# Minibinder variants against UPF0147 protein DRN81_01640

The target is UPF0147 protein DRN81_01640 from Thermoproteota.

Target sequence: METEEKFKEELDRARQILIKIIRDTSVPRNIRRAATDALAALNEEKRTPGVRASTAISYLNEIINDINMPFSTRSQILMCIGVLEQVKD

Starting binder: SREERIRRLQFLLRNLKDFLGEGARAAAADARNGPGDTAAADGHFTEEERREFEEAYRKFSRVLRELEAQ

In silico complex, binder last:
């Protein structure tokens, strides 16, 4: 029986969402930049998963209400934040 | 801290509520525009996405209530 790592799945799901945003050239540059910074925060190996998630969330919260954000991108970012809020301690 | 998590959850819940309301208004507008969705207009989410966001809203509402009761 394989060990379940809940945080691994959440972090991987969040990474996948962020990578899609970064690659989508229809997304404004400032939003793609915030997604890049959030992804880098998730990959900061010297921090605990909870700290990595909360740091990523703060980058995403800075741009979540940007008036130039496409509706589908806002959907992706909200999903990403929700997944990351499950990563605690 | 607990206070930071409460503020973060309040912000998330406000954004989820606003987004769900925005999606519902867009869907109602499409229903008035006639048959079919000949334009896959941005501004809609799928039934699966709507369900996921509604579930997230309920889940984090419960988490927030529990944190505030401590």
């Amino acid at each position: 029986m394989e060990t379940e790592e809940k945080f691994k799945e959440e972090l991987d799901r969040a990474r996948q969402i962020l990578i899609k945003i970064i690659r989508d050239t229809s997304v404004p540059r400032n939003i793609r930049r915030a997604a890049t910074d959030a992804l880098a925060a998730l990959n900061e190996e010297k921090r605990t998963p909870g700290v990595r998630a909360s740091t990523a969330i703060s980058y995403l919260n800075e741009i979540i209400n940007d008036i130039n954000m496409p509706f589908s991108t806002r959907s992706q970012i909200l999903m990403c934040i929700g997944v990351l809020e499950q990563v605690k301690d | 801290s607990r206070e930071e998590r409460i503020r973060r959850l309040q912000f998330l819940l406000r954004n989820l509520k606003d987004f769900l309301g925005e999606g519902a208004r867009a869907a109602a507008a499409d229903a008035r525009n006639g048959p079919g969705d000949t334009a896959a207009a941005d501004g809609h989410f799928t039934e699966e996405e709507r369900r996921e966001f509604e579930e997230a809203y309920r889940k984090f509402s419960r988490v927030l209530r529990e944190l505030e009761a401590q």

All structures and binding changes described here are a computational model's predictions, not experimental observations.

## R8->K + F11->Y + E52->D

In binder helix 1, R8 touches target I57 and forms a salt bridge with E85, while F11 rests on target N61 and I64. Binder E52, in helix 3, touches target M79. The predicted effect is strongly negative, so the start remains the running best. No reliable pose emerges to explain why such conservative changes cost so much.

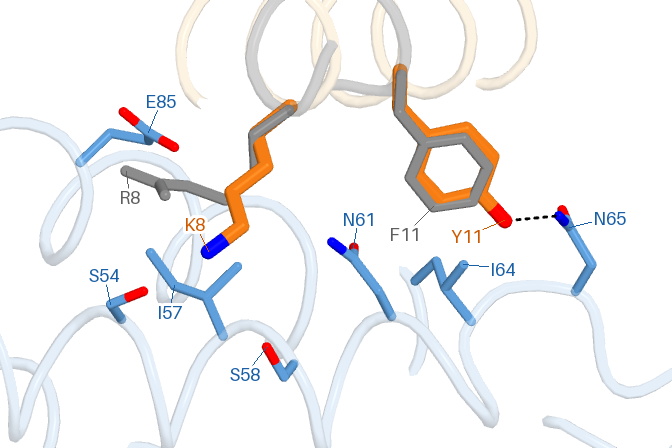
Binder changes F11->Y and R8->K, with old side chains gray, new ones orange, and target residues including I57, N61, I64 and E85 blue. Throughout, dashed lines are the polar contacts of just the one model drawn; the text goes by what most predictions agree on, which may be fewer bonds.

## F19->T + G23->H

Binder F19, in helix 1, lies against target F71, R74, S75 and L78, and binder G23 grazes F71. This mutant is less likely to bind, by the model. T19 keeps only F71, and H23 finds no lasting partner. Threonine may be too short to cover the patch.

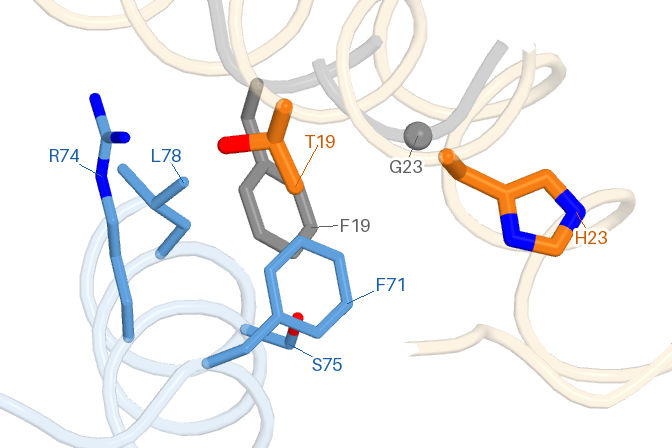
F19->T and G23->H beside target F71, R74, S75 and L78.

## F19->H + D42->M

Histidine replaces binder F19 on that same patch, and methionine replaces D42, which brushes target F71 from helix 2. The predicted effect is strongly positive, and this becomes the running best. H19 keeps the old ring's partners and adds a hydrogen bond to target S75, while binder L16 gains target L78. M42 makes no stable contact, so a ring that both packs and bonds is the likelier explanation, though neither change is tested alone.

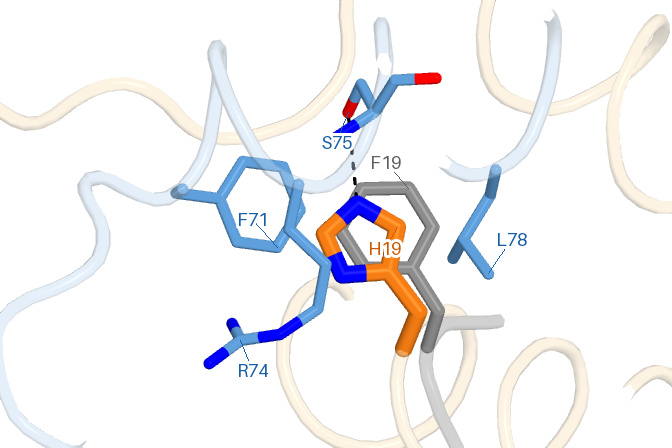
F19->H beside target F71, R74, S75 and L78.

## L9->Y + F45->Y

Binder L9, in helix 1, touches target E85, and binder loop residue F45 meets target F71. By the model, the mutant is far less likely to bind than the running best. It cannot be placed reliably, so crowding by the larger tyrosines is only a guess.

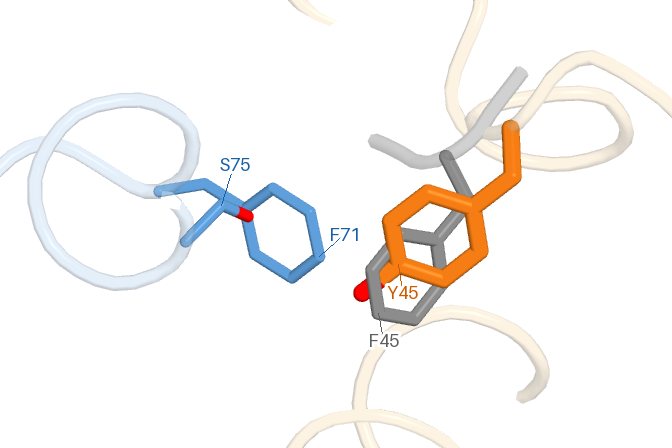
F45->Y, overlaid on the earlier design's pose, near target F71 and S75.

## L16->P + E22->P

In binder helix 1, L16 contacts target L78, while E22 touches target F71 and pairs with R74. The predicted effect is large and negative, with no dependable pose. Proline lacks the backbone hydrogen that helices use for bonding, so these changes probably distort the main binding helix.

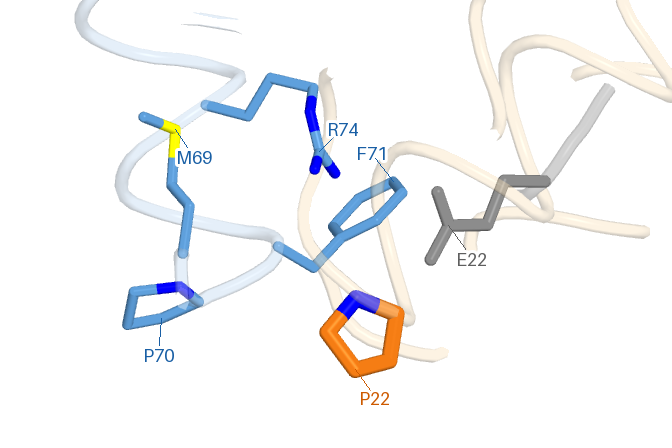
E22->P, overlaid on the earlier design's pose, near target M69, P70, F71 and R74.

## D30->V + F45->L + F53->L

Binder D30, in helix 1, has no regular target partner. Loop residue F45 meets target F71, and F53 in helix 3 covers target S75, L78 and M79. The model rates this mutant more likely to bind, and all three changes carry forward. L45 retains F71, L53 retains L78 and M79, and binder E52 picks up M79. Leucine seems sufficient for these hydrophobic contacts, but the source of the gain is unresolved.

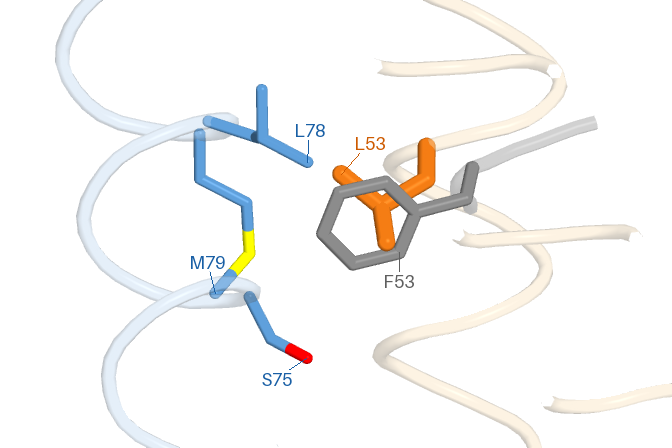
F53->L beside target S75, L78 and M79.

## R5->T + L9->Q + L16->F

Early in binder helix 1, R5 bonds to both the backbone and the carboxylate of target E85 and lies along K88. Binder L9 and L16 touch target E85 and L78, respectively. The predicted effect is negative. T5 only skims K88, Q9 keeps E85, and F16 adds target M79 while binder L53 loses L78. Losing arginine's hold on E85 plausibly contributes.

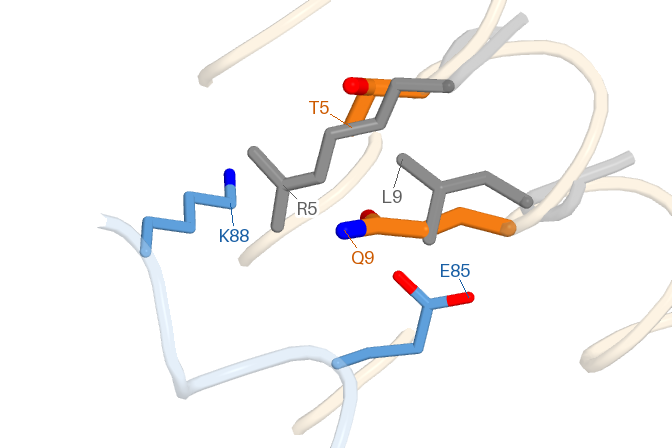
R5->T and L9->Q beside target E85 and K88.

## R5->P + L16->Y

Proline replaces binder R5, the partner of target E85 and K88, and tyrosine replaces binder L16 against target L78. Binding is far less likely, by the model. There is no trustworthy pose, but proline cannot form the salt bridge, and tyrosine may fit the leucine site poorly.

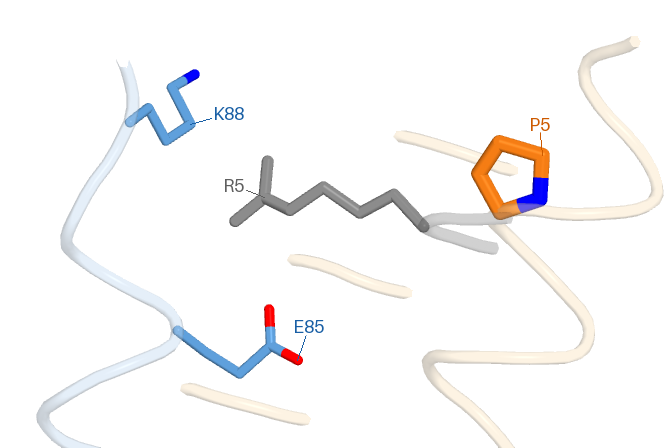
R5->P, overlaid on the earlier design's pose, near target E85 and K88.

## R5->Y + H19->E

Binder R5 holds target E85, while H19 covers the target's F71 patch and, in the running best, hydrogen-bonds to both R74 and S75. This pair has a strongly negative predicted effect. Y5 retains only target K88. E19 forms a salt bridge with R74 and still bonds to S75, but both it and binder L45 lose F71. The new charge pair apparently cannot offset the losses.

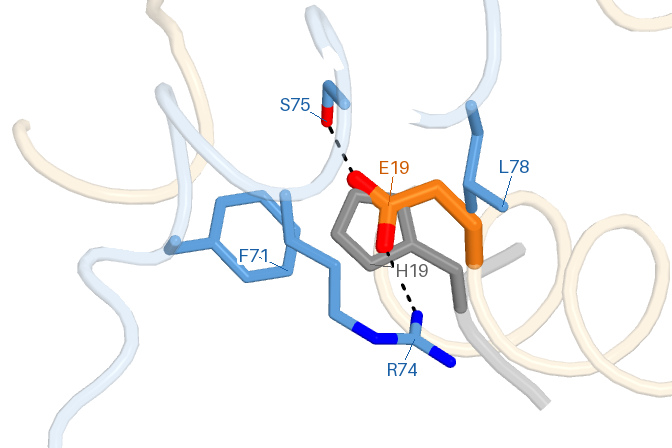
H19->E beside target F71, R74, S75 and L78.

## L12->E + F60->Q

Binder L12, in helix 1, sits on target I81, and F60, in helix 3, covers target G82 and E85. The predicted effect is roughly neutral, and the running best stays. E12 keeps I81 and hydrogen-bonds to target N61 but approaches the like-charged E85, while Q60 keeps only E85. New bonding may balance repulsion and lost packing.

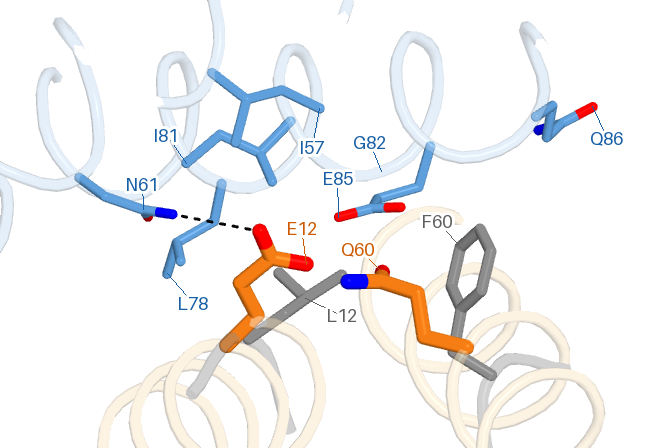
L12->E and F60->Q near target N61, I81, G82 and E85.

## G43->R + H44->L

Binder G43, in helix 2, and H44, in the following loop, both only graze target F71. By the model, this mutant is more likely to bind, and it becomes the running best. R43 now lies against F71, whereas L44 remains marginal. Arginine's long chain and flat charged group suit an aromatic neighbour, which may explain the gain, although the two changes are not separated.

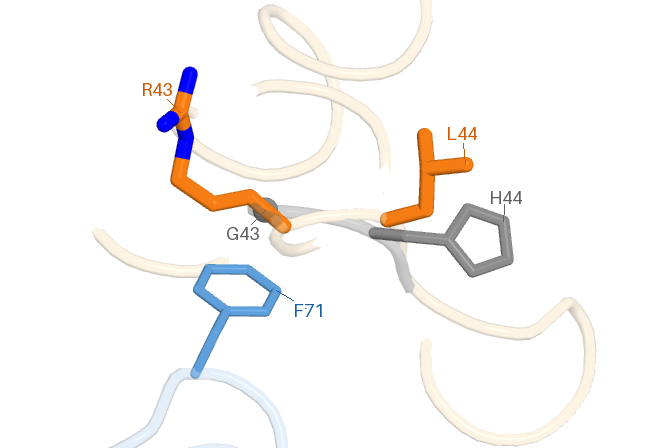
G43->R and H44->L beside target F71.

## R8->V + L45->Q

Binder R8 touches target I57 and pairs with E85, and binder L45 meets target F71 from the loop. The predicted effect is negative. V8 scarcely reaches either partner, while Q45 still contacts F71. The missing salt bridge is a likely cause, perhaps alongside hydrogen bonds lost at binder R5, N15 and H19.

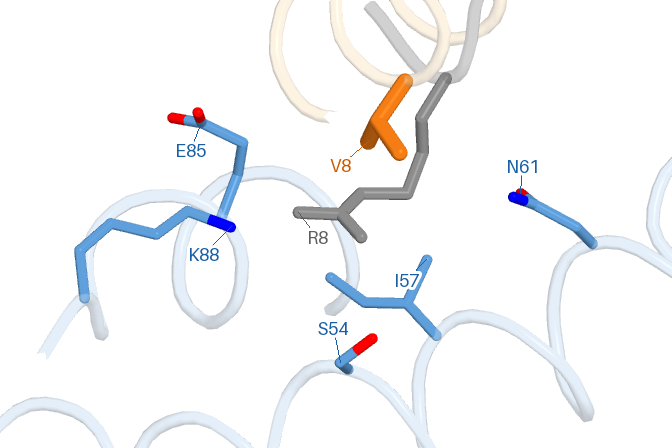
R8->V near target I57, E85 and K88.

## H19->L + M42->R + K59->L

Binder H19 bonds to target R74 and S75, binder M42 brushes target F71, and K59 in binder helix 3 bonds to target Q86. The model finds the mutant less likely to bind. Both leucines preserve the packing but give up the hydrogen bonds, and R42 stays peripheral. This suggests that packing alone serves these polar partners less well.

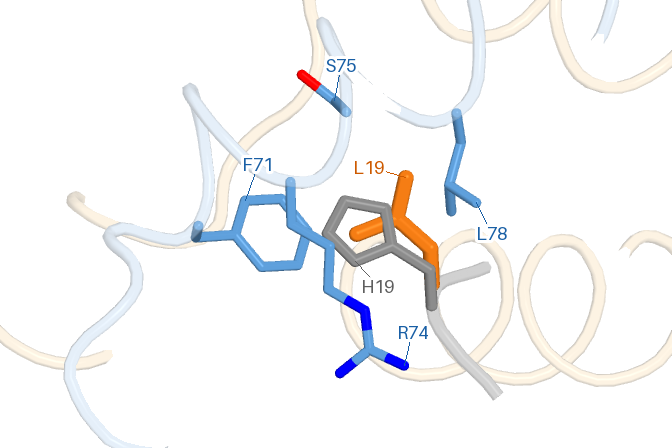
H19->L beside target F71, R74, S75 and L78.

## L12->Y + N15->H

In binder helix 1, L12 touches target I81, while N15 touches target I64 and bonds to N65 and R74. By the model, binding is about as likely as before, and neither change is kept. Y12 hydrogen-bonds to the backbone of target L78 and G82. H15 keeps I64 and N65, but neither it nor binder H19 now bonds to R74, so gains and losses may cancel.

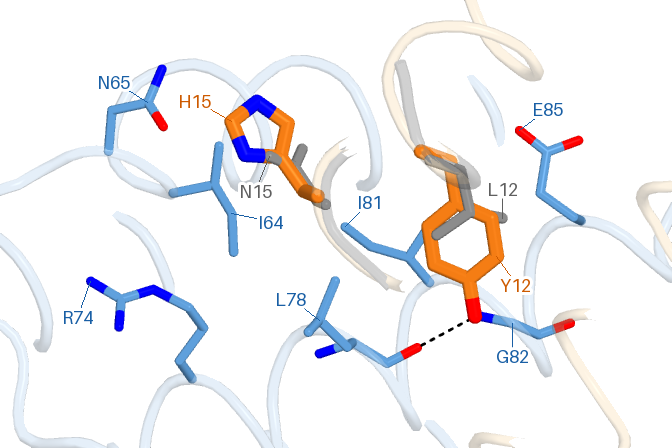
L12->Y and N15->H near target I64, N65, R74, L78, I81 and G82.

## G23->P + E49->V

Binder G23, in helix 1, lightly touches target F71, and E49, in helix 3, skims target S75 and M79. Here the predicted effect is negative. V49 settles on M79, but P23 has no lasting contact, binder R43 loses F71 and binder E52 loses M79. Proline may disturb the helix and shift nearby packing.

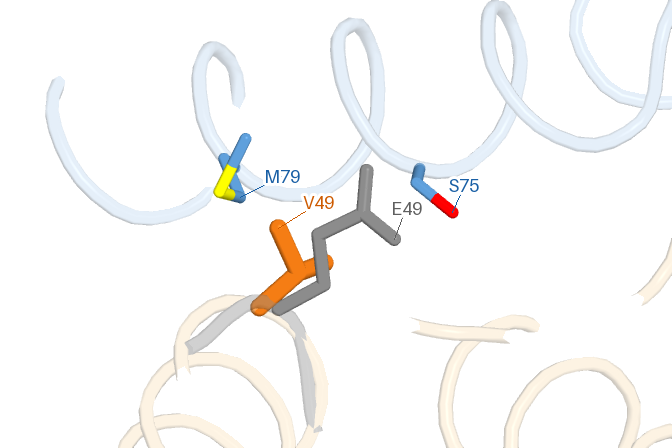
E49->V beside target S75 and M79.

## R8->K + L12->V + E49->W

Binder R8 engages target I57 and E85, L12 meets target I81, and E49 just reaches target S75 and M79. The model makes this mutant far less likely to bind. V12 keeps I81, and W49 spreads over target S75, Q76 and M79. However, K8 has no stable partner, binder R5 loses its bonds to E85, and binder L9 loses E85 too. Both mutants containing K8 fare very poorly, hinting that positive charge alone cannot replace arginine's reach and bonding geometry.

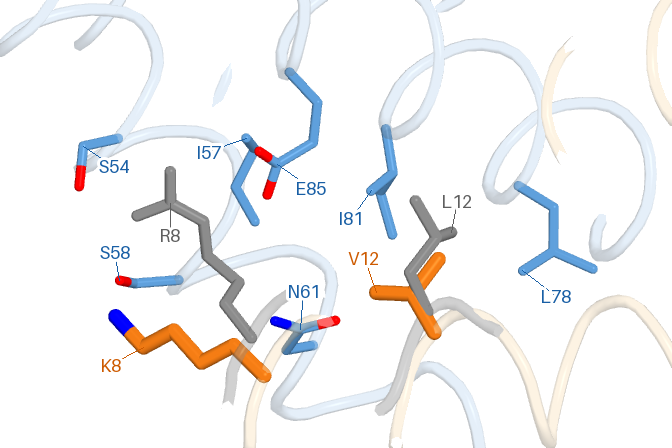
R8->K and L12->V near target I57, I81 and E85.

## L12->Y + E49->Q + E52->R

Binder L12 touches target I81, and E49 grazes target S75 and M79. Binder E52 rests on M79 and forms a salt bridge with target R13. The predicted effect is about neutral, leaving the running best in place. Y12 again bonds to the backbone of target L78 and G82. Q49 and R52 contact M79, but R52 puts a positive charge near R13, possibly offsetting the added bonds.

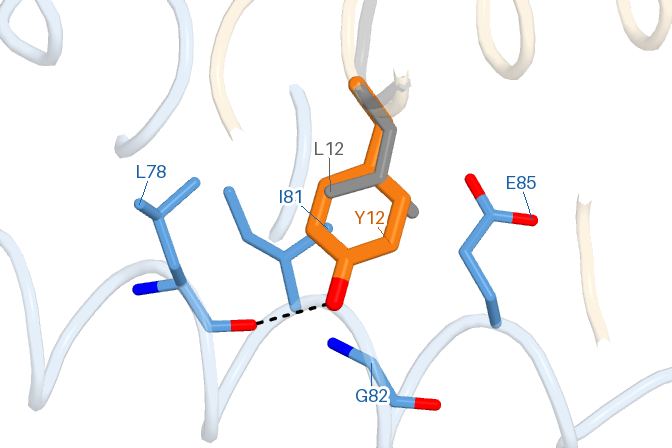
L12->Y beside target L78, I81, G82 and E85.

## F11->R + N15->L + H19->F

Along binder helix 1, F11 covers target N61 and I64, N15 bonds to target N65 and R74, and H19 bonds to target R74 and S75. The predicted effect is strongly negative. R11 bonds to N61 but leaves I64. L15 and F19 still pack against the target, yet neither side chain can hydrogen-bond. Removing this central polar network probably accounts for part of the drop.

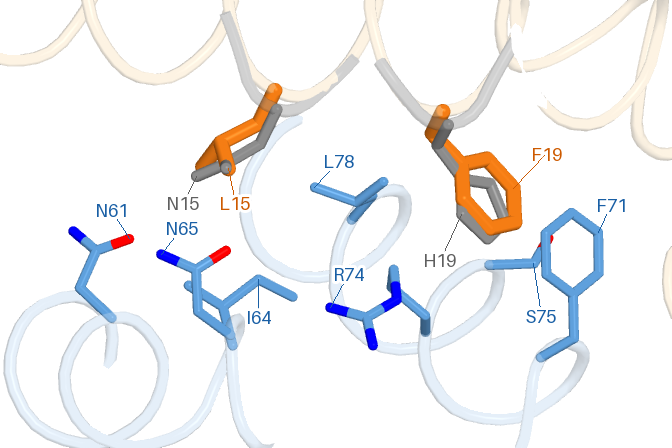
H19->F and N15->L near target I64, N65, F71, R74, S75 and L78.

## L9->F + R43->M

Binder L9 touches target E85 from helix 1, and R43 meets target F71 from helix 2. This mutant is less likely to bind, by the model. Both replacements keep those partners, but binder R5 loses its bonds to E85 and its packing against target K88. The bulkier F9 may displace R5, which would also fit the poor result with Y9.

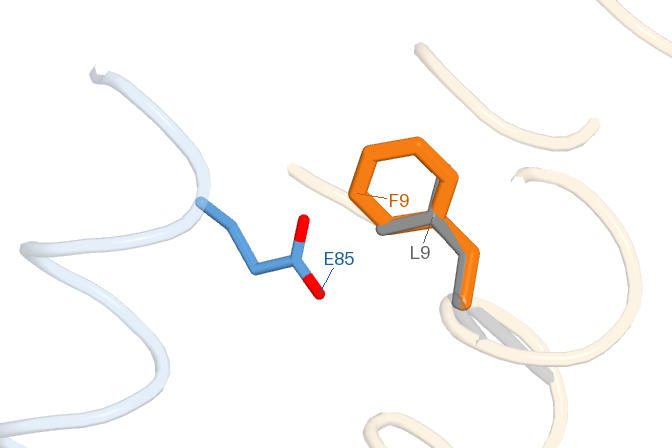
L9->F beside target E85.

## The resulting design

The best design overall carries F19->H + D30->V + D42->M + G43->R + H44->L + F45->L + F53->L. By the model, it is far more likely to bind than the start, and its interface is predicted with confidence.

Final binder: SREERIRRLQFLLRNLKDHLGEGARAAAAVARNGPGDTAAAMRLLTEEERRELEEAYRKFSRVLRELEAQ

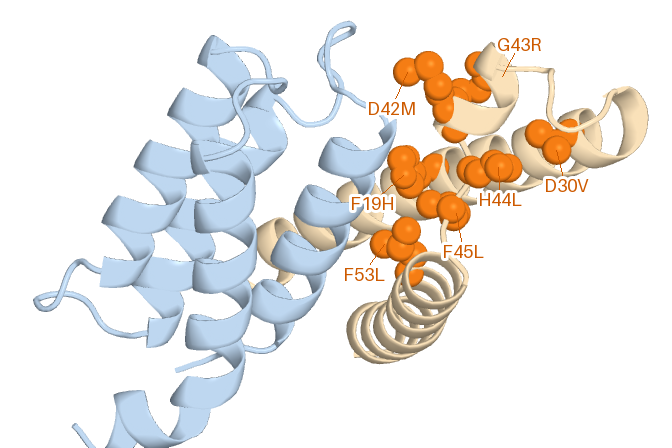
The whole final complex, with the target pale blue, the binder pale orange, and side chains that differ from the start as orange spheres.

## What this target wants from a binder

The predictions favor a binder helix 1 that combines packing with specific polar contacts. That means arginines at positions 5 and 8 for target E85, a hydrogen-bonding side chain at 15 for target N65 and R74, and histidine at 19, which covers target F71 and L78 while bonding to R74 and S75.

Around these, the favored binder has leucines at 9 and 16 and phenylalanine at 11. Its R43 and L45 meet target F71, L53 covers target L78 and M79, and K59 bonds to target Q86. Binder positions 12 and 60 appear more tolerant, accepting polar replacements in mutants with little predicted change.

The predictions disfavor prolines in helix 1, aromatic rings at binder positions 9 and 16, and changes that give up the bonds to target E85 or the polar network around binder H19. Extra packing at binder position 49 brings no net predicted gain in the combinations tried. Every mutant combines several changes, so these single-position preferences remain inferences.